# Side-chain changes in a minibinder against a Microcystis aeruginosa DUF2513 protein

An exposed β-strand poses a mixed chemical problem: its backbone needs hydrogen-bond partners, while the side chains around it may call for either nonpolar cover or complementary charge. The site on this DUF2513 domain-containing protein from Microcystis aeruginosa comprised such a strand and its neighbouring helices and loops. All structures and binding outcomes described here came from computation, with no experimental measurement behind them.

Target sequence: MRRNIDLIRLILLDLEKEIEVDLSSYSDNEVNYHKALLIEAGLLDGNVHYPSTHKTDIPDLVIINRITWEGHEFLDKARSDTVWNKAKSLVKEKGLSLSMDIVKISLGEAVKILFHSFV

Starting binder, 71 residues: MKLVATITKKTKDGYIYEVKIYLEENGTYLLASEKFNANGELLSFAEKHLPNATREQAIAKAKEMIEIAMQ

A model of the two together, with the target as the first chain:
């Protein structure tokens, strides 16, 4: 399944429960695939269950315990549309294989670029 | 959206597993699964949408979700 980093952010915002987030345009497969990526990256704590009938990287059920400390730190930066849009452009500029580490690095860079004139 | 059924299981170690089954206006079932400790604190949750399912299929899936959560 193709990774969608906007869905990563929307899932975290939905789970935080501070604002209403509409995930209805995404399939259960898309949402569960990205929830599994968030668990793998340590941004969510939970368990991923795959079908026993065939090999797949698409979960049939994802059980979520909580957003981790690292997940909250990620969301503290990613909540801002301005920061997030800058981070996405930096991910594109790098031209590397998409990974959560690249997204995290680009998110930190976006904050530094947007607020560098403060110092 | 209308609540159609609730499936509950309490284990001897005090965990409570609950799945609420909702019927959405478009005919899709929404299954909301939650796990609680003996004090009623929420420990975990999961959701599943079942388009084109019957009520019986939604109930069977809810029981399966509880069995998965107990693993």
């Amino acid at each position: 399944m193709r990774r969608n980093i906007d869905l990563i952010r929307l899932i975290l915002l939905d789970l935080e429960k501070e604002i209403e987030v509409d995930l209805s345009s995404y399939s259960d497969n898309e949402v569960n695939y990205h929830k599994a990526l968030l668990i793998e990256a340590g941004l969510l704590d939970g368990n991923v269950h795959y079908p026993s009938t065939h090999k797949t990287d698409i979960p049939d059920l994802v059980i979520i315990n909580r957003i981790t400390w690292e997940g909250h730190e990620f969301l503290d930066k990613a909540r801002s549309d301005t920061v997030w849009n800058k981070a996405k452009s930096l991910v594109k500029e790098k031209g590397l294989s998409l990974s959560m580490d690249i997204v995290k690095i680009s998110l930190g860079e976006a904050v530094k670029i947007l607020f560098h004139s403060f110092v | 959206m209308k609540l159609v059924a609730t499936i509950t299981k309490k284990t001897k170690d005090g965990y409570i597993y609950e799945v609420k089954i909702y019927l959405e206006e478009n005919g899709t079932y929404l299954l909301a699964s939650e796990k609680f400790n003996a004090n009623g604190e929420l420990l975990s949750f999961a959701e599943k949408h079942l388009p084109n399912a019957t009520r019986e299929q939604a109930i069977a899936k809810a029981k399966e979700m509880i069995e998965i959560a107990m693993q």

The binder initially presented its fourth strand (strand 4) and its helix to the target. Each mutant was built on, and compared with, the best design up to that point, called the template.

## Strand 4 and the helix beside target Ile63 and Ile64

The affinity of F45V/A46G/A69L was estimated to be far below that of the template. Binder Phe45 had rested against target Leu15 and Ile64, sharing a backbone hydrogen bond with Ile64, and Ala46 had lain against target Leu61 and Ile63. The mutant docked differently: Val45 paired with the backbone of target Tyr50, and Gly46 only grazed residues 47–49, although helix residue Leu69 met Ile63. Shrinking two adjacent side chains may have weakened what held the strand in place.

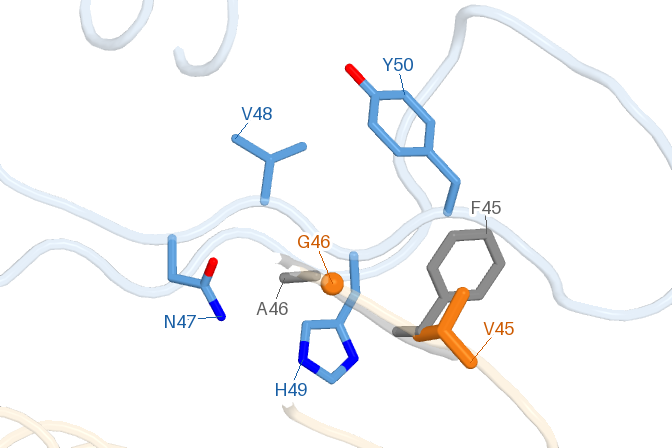
F45V and A46G near target Asn47, Val48, His49 and Tyr50, with the old binder laid onto the new pose, old side chains gray, new ones orange and target residues blue. Here and below, any dashes link polar atoms that lie close in one sampled model; some don't hold up in repeat predictions, and the text doesn't count them.

For F45I/A69F, predicted binding moved upward. Binder Ile45 kept the backbone bond to target Ile64 but gave up the ring's contacts with Leu15 and Ile64. On the helix, Phe69 settled against target Ile63, which Ala69 had scarcely reached. Added nonpolar cover was a plausible benefit, though the two changes were not separated. This mutant became the template.

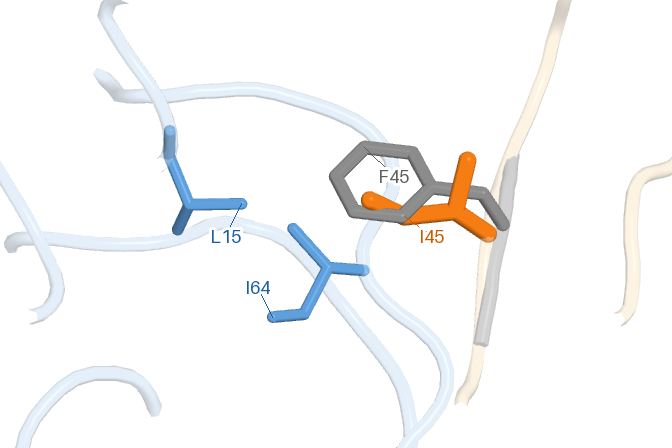
F45I beside target Leu15 and Ile64.

With S44A/F69G, modelled engagement remained about steady, and the template was kept. Binder Ala44 largely lost serine's contact with target Asn65, and Gly69 lost the ring's contact with Ile63. Meanwhile, binder Leu43 gained a backbone hydrogen bond to Asn65, and Lys48 came to lie against target Asp28. These gains may have offset the losses; in this setting Phe69 appeared dispensable.

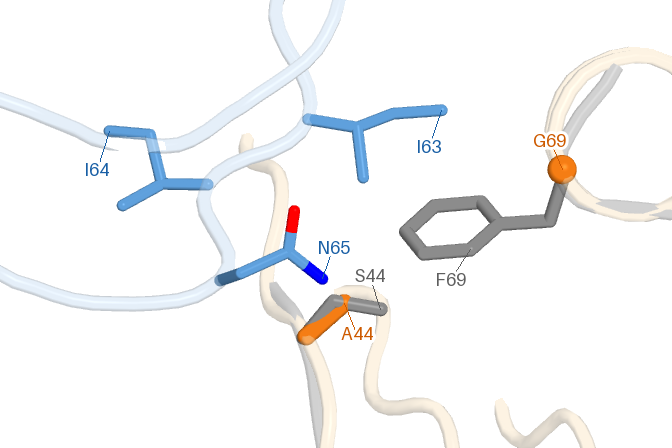
S44A and F69G with target Ile63, Ile64 and Asn65.

I45A/A46E was predicted to render the binder much less potent, and no reliable complex emerged. In the template, binder Ile45 had paired with target Ile64, and Ala46 had faced Leu61 and Ile63. A carboxylate would be costly to bury against those hydrocarbons, and alanine favors a strand less than isoleucine does, so either change could have contributed.

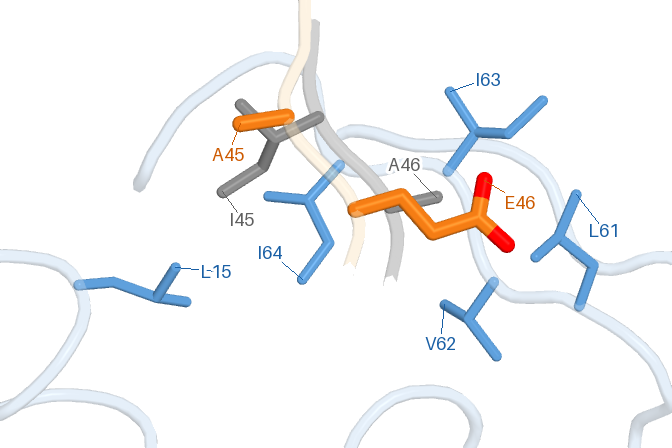
A46E and I45A, laid onto the earlier design's pose, with target Leu15, Leu61, Ile63 and Ile64.

Between the template and A46V/K61H, the predicted better binder was the template, by a wide margin. The mutant could not be placed with confidence. Branched valine may have crowded the space that binder Ala46 occupied against target Leu61 and Ile63. Histidine, short and mostly neutral, was also a poor substitute for the salt bridge from binder Lys61 to target Asp60.

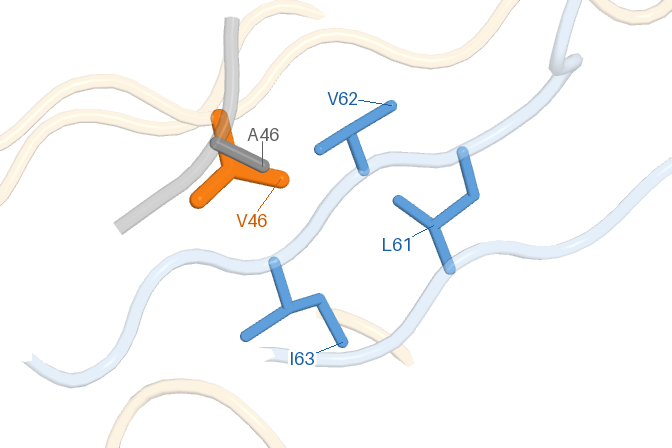
A46V with target Leu61, Val62 and Ile63.

The estimated affinity of A46Y/H49F/K61Y fell far short of the template's, with no dependable docking. Binder His49 had hydrogen-bonded to target Asp28 through both backbone and side chain, and phenylalanine could not supply the side-chain bond. Tyr61 removed the charge facing target Asp60, while Tyr46 put a large ring where a methyl group had sufficed. The three effects could not be disentangled.

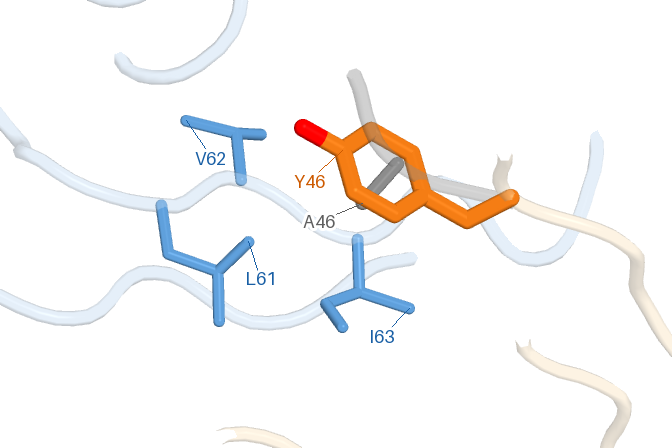
A46Y with target Leu61, Val62 and Ile63.

For S44Y/M65Y, computed binding dropped sharply, and the binder's position became uncertain. Binder Ser44 had touched target Asn65, and Met65 on the helix had covered target Leu61. Rigid rings may have fitted poorly where a small side chain and a flexible one had sat.

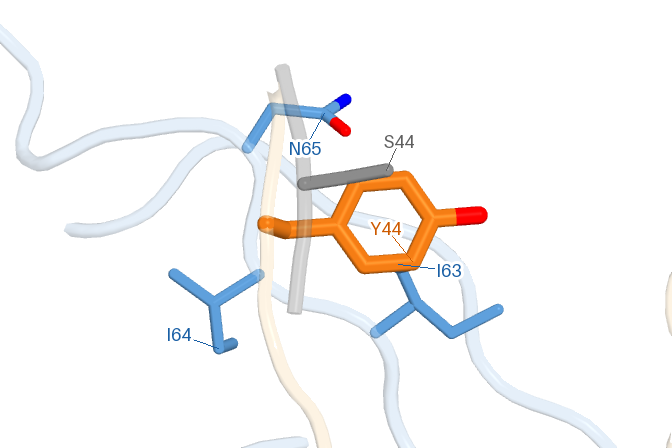
S44Y with target Ile63, Ile64 and Asn65.

## Contacts around target Asp28, Asp60 and Leu61

With L43N/I68R/F69M, modelled engagement faded markedly. Binder Arg68 retained isoleucine's contacts with target His49 and Leu61 and added a salt bridge to Asp60. Met69 still met target Ile63, and Asn43 remained as peripheral as leucine had been. However, strand 4 lost the Ala46 contact with target Leu61, the Lys48 salt bridge to Asp60 and the His49 backbone bond to Asp28. Arg68 may have competed with Lys48 for Asp60, gaining one ion pair while unsettling the strand.

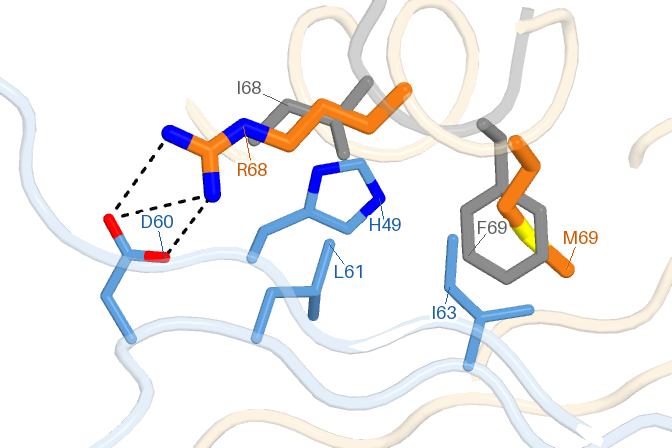
I68R and F69M with target His49, Asp60, Leu61 and Ile63.

E47D/H49R was predicted to make the binder more potent. Binder Arg49 kept the backbone bond and close contact with target Asp28, though not histidine's side-chain hydrogen bond. Asp47, like glutamate before it, made only glancing contacts, now including target Lys35, and binder Lys48 gained contact with Asp28. More positive charge near that aspartate may have helped, but the contacts did not clearly explain the gain. Both changes were carried forward.

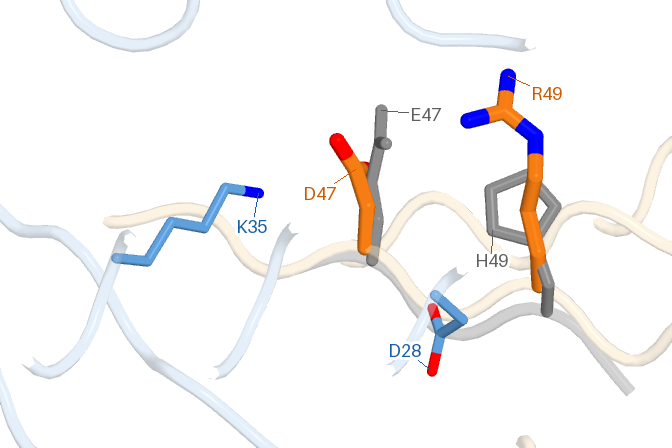
H49R and E47D with target Asp28 and Lys35.

Of the template and K48Q/R49H, the template was expected to bind far better. Binder Lys48 had formed salt bridges to both target Asp28 and Asp60. Gln48 kept only the hydrogen bond to the Asp60 backbone, and the bridge from binder Lys61 to Asp60 also disappeared. Restored binder His49 regained its side-chain bond to Asp28. Because earlier templates had accommodated that histidine, losing the charge at position 48 seemed the likelier cause.

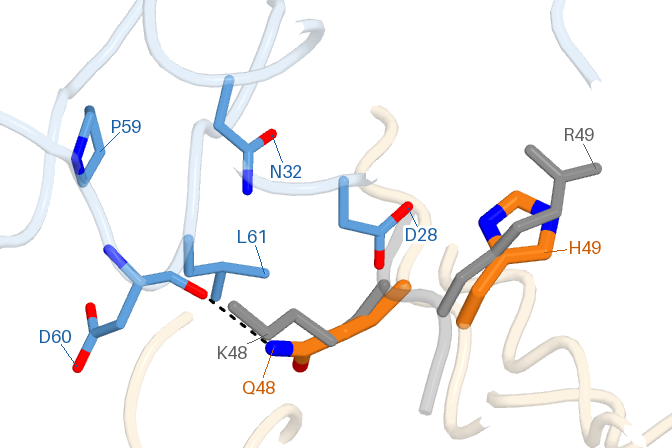
K48Q and R49H with target Asp28, Asn32, Pro59, Asp60 and Leu61.

The affinity of E24K/I45L/I68M was estimated to exceed the template's. Binder Leu45 preserved the backbone pairing with target Ile64, and Met68 covered target His49 and Leu61 as isoleucine had. Lys24, on the second strand, brushed target Ser24, whereas glutamate had made no consistent contact. Binder Arg49 gained a salt bridge to target Asp28 and a hydrogen bond to the Tyr26 backbone, although Asp47 also drew near the like-charged Asp28. Better seating of the arginine may have underlain the gain, which could not be assigned to one change. All three entered the template.

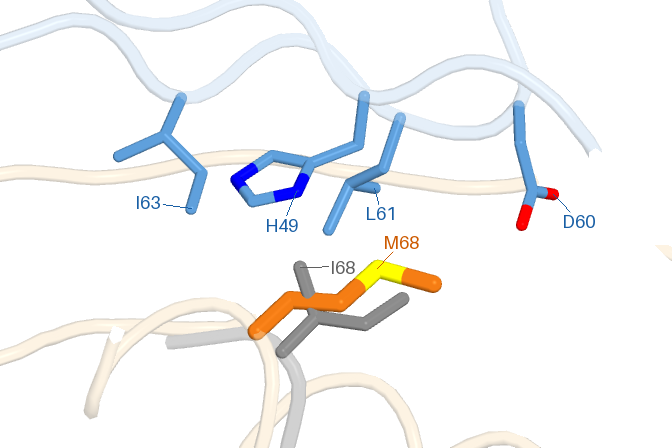
I68M with target His49, Asp60, Leu61 and Ile63.

For D47W/M68L, the predicted direction of binding was steeply downward, and no trustworthy arrangement was found. Binder Asp47 had formed a salt bridge with target Lys35 despite lying near Asp28. Tryptophan removed that charge and added considerable bulk. Leu68 was a milder replacement for the methionine against target His49 and Leu61, but its effect was not isolated.

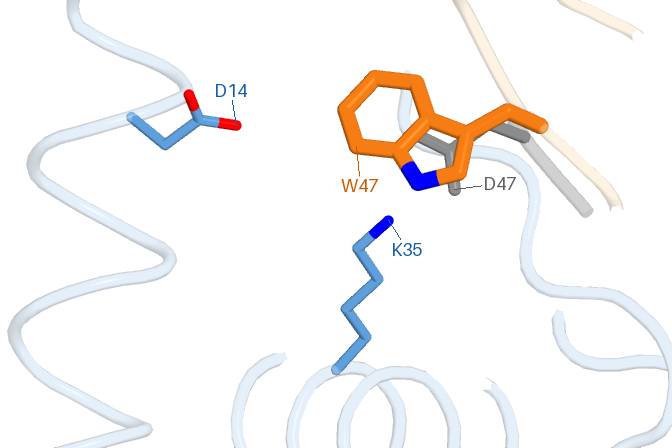
D47W with target Asp14 and Lys35.

## Along strand 4, from target Asn65 to Asp28

With L43Y/S44E/Q71S, computed engagement weakened greatly, leaving the docking unresolved. Binder Leu43 had only skimmed target Ile64 and Asn65, Ser44 had contacted Asn65, and terminal Gln71 had lain against target His49. Larger residues at the start of the strand may have obstructed pairing, while serine offered less reach at the terminus.

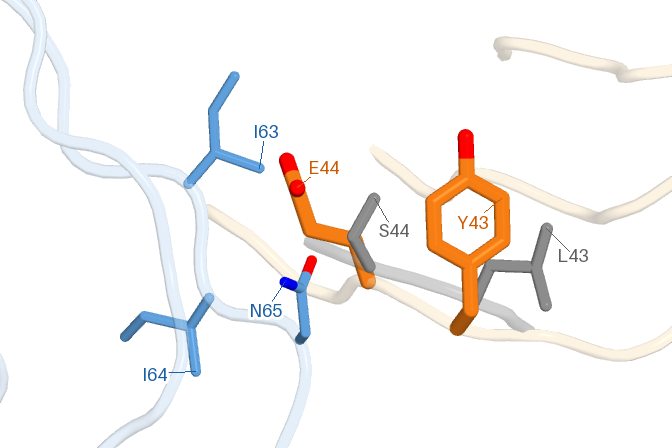
S44E and L43Y, laid onto the earlier design's pose, with target Ile63, Ile64 and Asn65.

L43K/A46S/K48E was predicted to leave the binder far less potent, without a well-defined complex. Glu48 reversed the binder charge that had bridged target Asp28 and Asp60, making repulsion likely. Ser46 also brought a hydroxyl to the nonpolar target Leu61 and Ile63, while Lys43 altered a position with little prior contact.

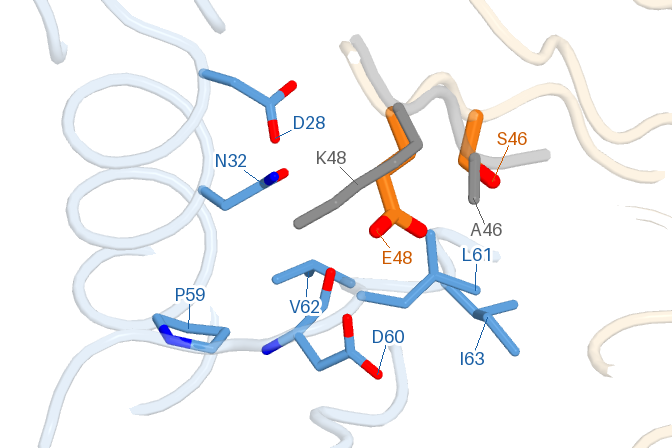
K48E and A46S, laid onto the earlier design's pose, with target Asp28, Asp60, Leu61 and Ile63.

Between the template and D47S/K48N/R49Y, the prediction strongly favored the template. The mutant had no credible placement. It neutralized three consecutive binder residues that had formed salt bridges: Asp47 with target Lys35, Lys48 with Asp28 and Asp60, and Arg49 with Asp28. Polar but uncharged groups apparently could not replace that network.

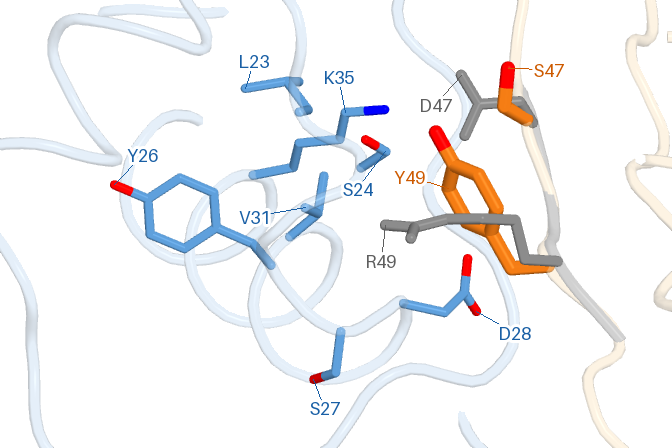
R49Y and D47S, laid onto the earlier design's pose, with target Tyr26, Asp28 and Lys35.

The estimated affinity of L43I/S44Y was much lower than the template's, and its docking was again uncertain. Isoleucine was a conservative replacement for binder Leu43, which had hardly met the target. Suspicion therefore fell on Tyr44, which may have been too large for serine's place beside target Asn65, consistent with S44Y/M65Y.

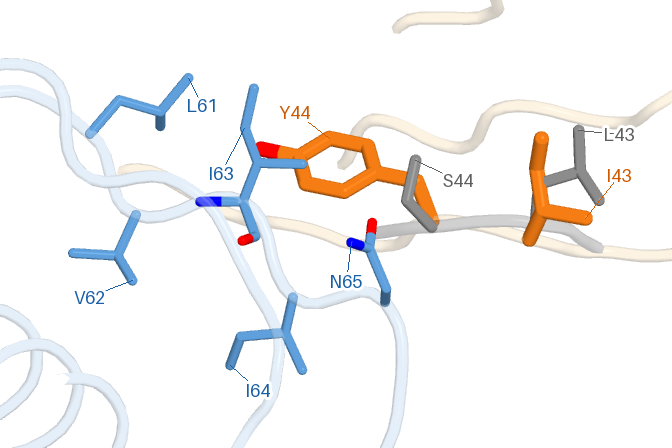
S44Y and L43I, laid onto the earlier design's pose, with target Ile63, Ile64 and Asn65.

For L45F/A46V/K48Y, modelled binding declined steeply, and no convincing complex formed. Phenylalanine at binder position 45 had paired with target Ile64 in the starting design, so the other changes were more suspect. Val46 again added bulk against target Leu61 and Ile63, and Tyr48 could not reproduce lysine's two salt bridges.

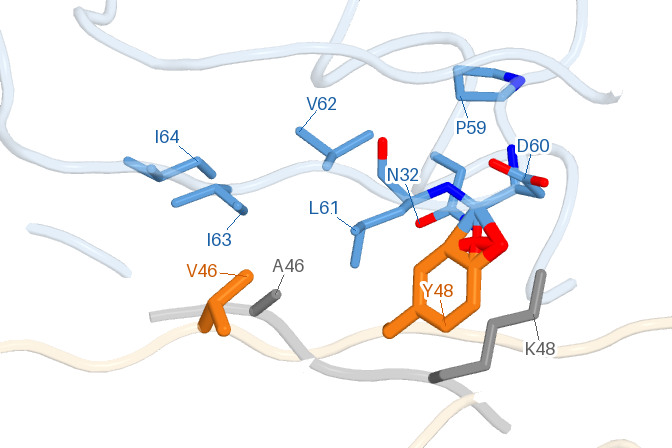
K48Y and A46V with target Asp60, Leu61, Ile63 and Ile64.

With R49F/F69Y, predicted engagement fell away strongly, and the binding geometry was left in doubt. Phenylalanine lacked the charge and side-chain donors with which binder Arg49 had engaged target Asp28 and the Tyr26 backbone. Tyr69 added a hydroxyl to the ring that had lain against target Ile63, which may also have contributed.

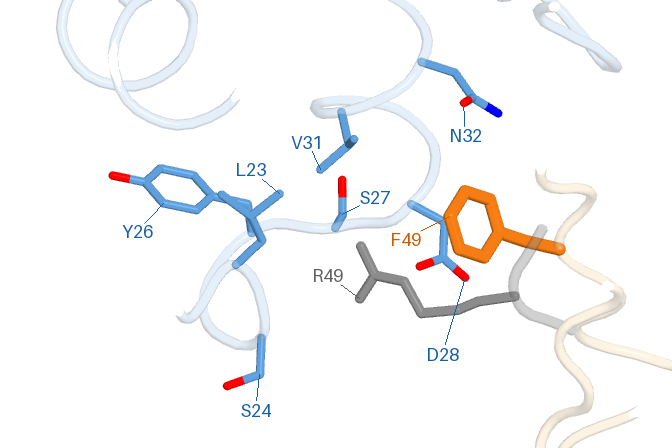
R49F with target Ser24, Tyr26, Ser27 and Asp28.

## The interface as a whole

The best design was the template established by E24K/I45L/I68M. Relative to the start it carried E24K/F45L/E47D/H49R/I68M/A69F, and it was predicted to bind far better, through a confidently modelled interface.

Final sequence: MKLVATITKKTKDGYIYEVKIYLKENGTYLLASEKFNANGELLSLADKRLPNATREQAIAKAKEMIEMFMQ

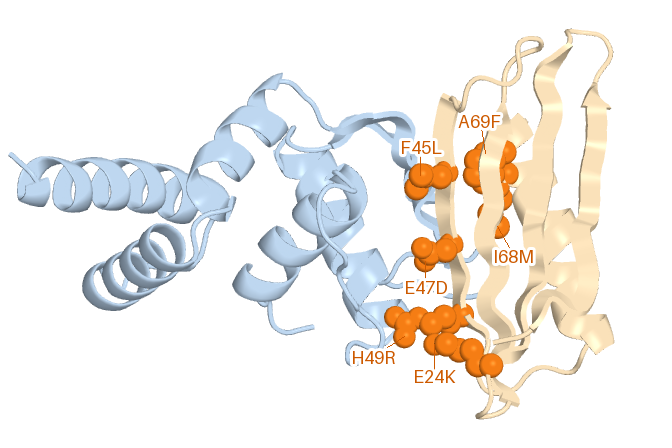
The whole final complex, with the target pale blue, the binder pale orange and side chains that differ from the start as orange spheres.

The predictions favored a binder strand paired with the backbone of target Ile64 through position 45, where leucine, isoleucine and phenylalanine all supported the bond. Its neighbours were best kept small: serine or alanine at 44, and alanine at 46 against target Leu61 and Ile63. Every mutant that replaced Ala46 fared far worse in the models, although each carried other changes too.

Further along, the predictions favored matched charges: binder Asp47 toward target Lys35, Lys48 between Asp28 and Asp60, Arg49 toward Asp28 and the Tyr26 backbone, and helix Lys61 toward Asp60. Nonpolar helix residues completed the interface, with Met65 and Met68 over target Leu61 and the more dispensable Phe69 against Ile63. The features to avoid, inferred from combined changes, were bulk or negative charge at binder position 44, replacement of Ala46, loss of the Lys48 charge, tryptophan at 47, phenylalanine or tyrosine at 49, and arginine at 68.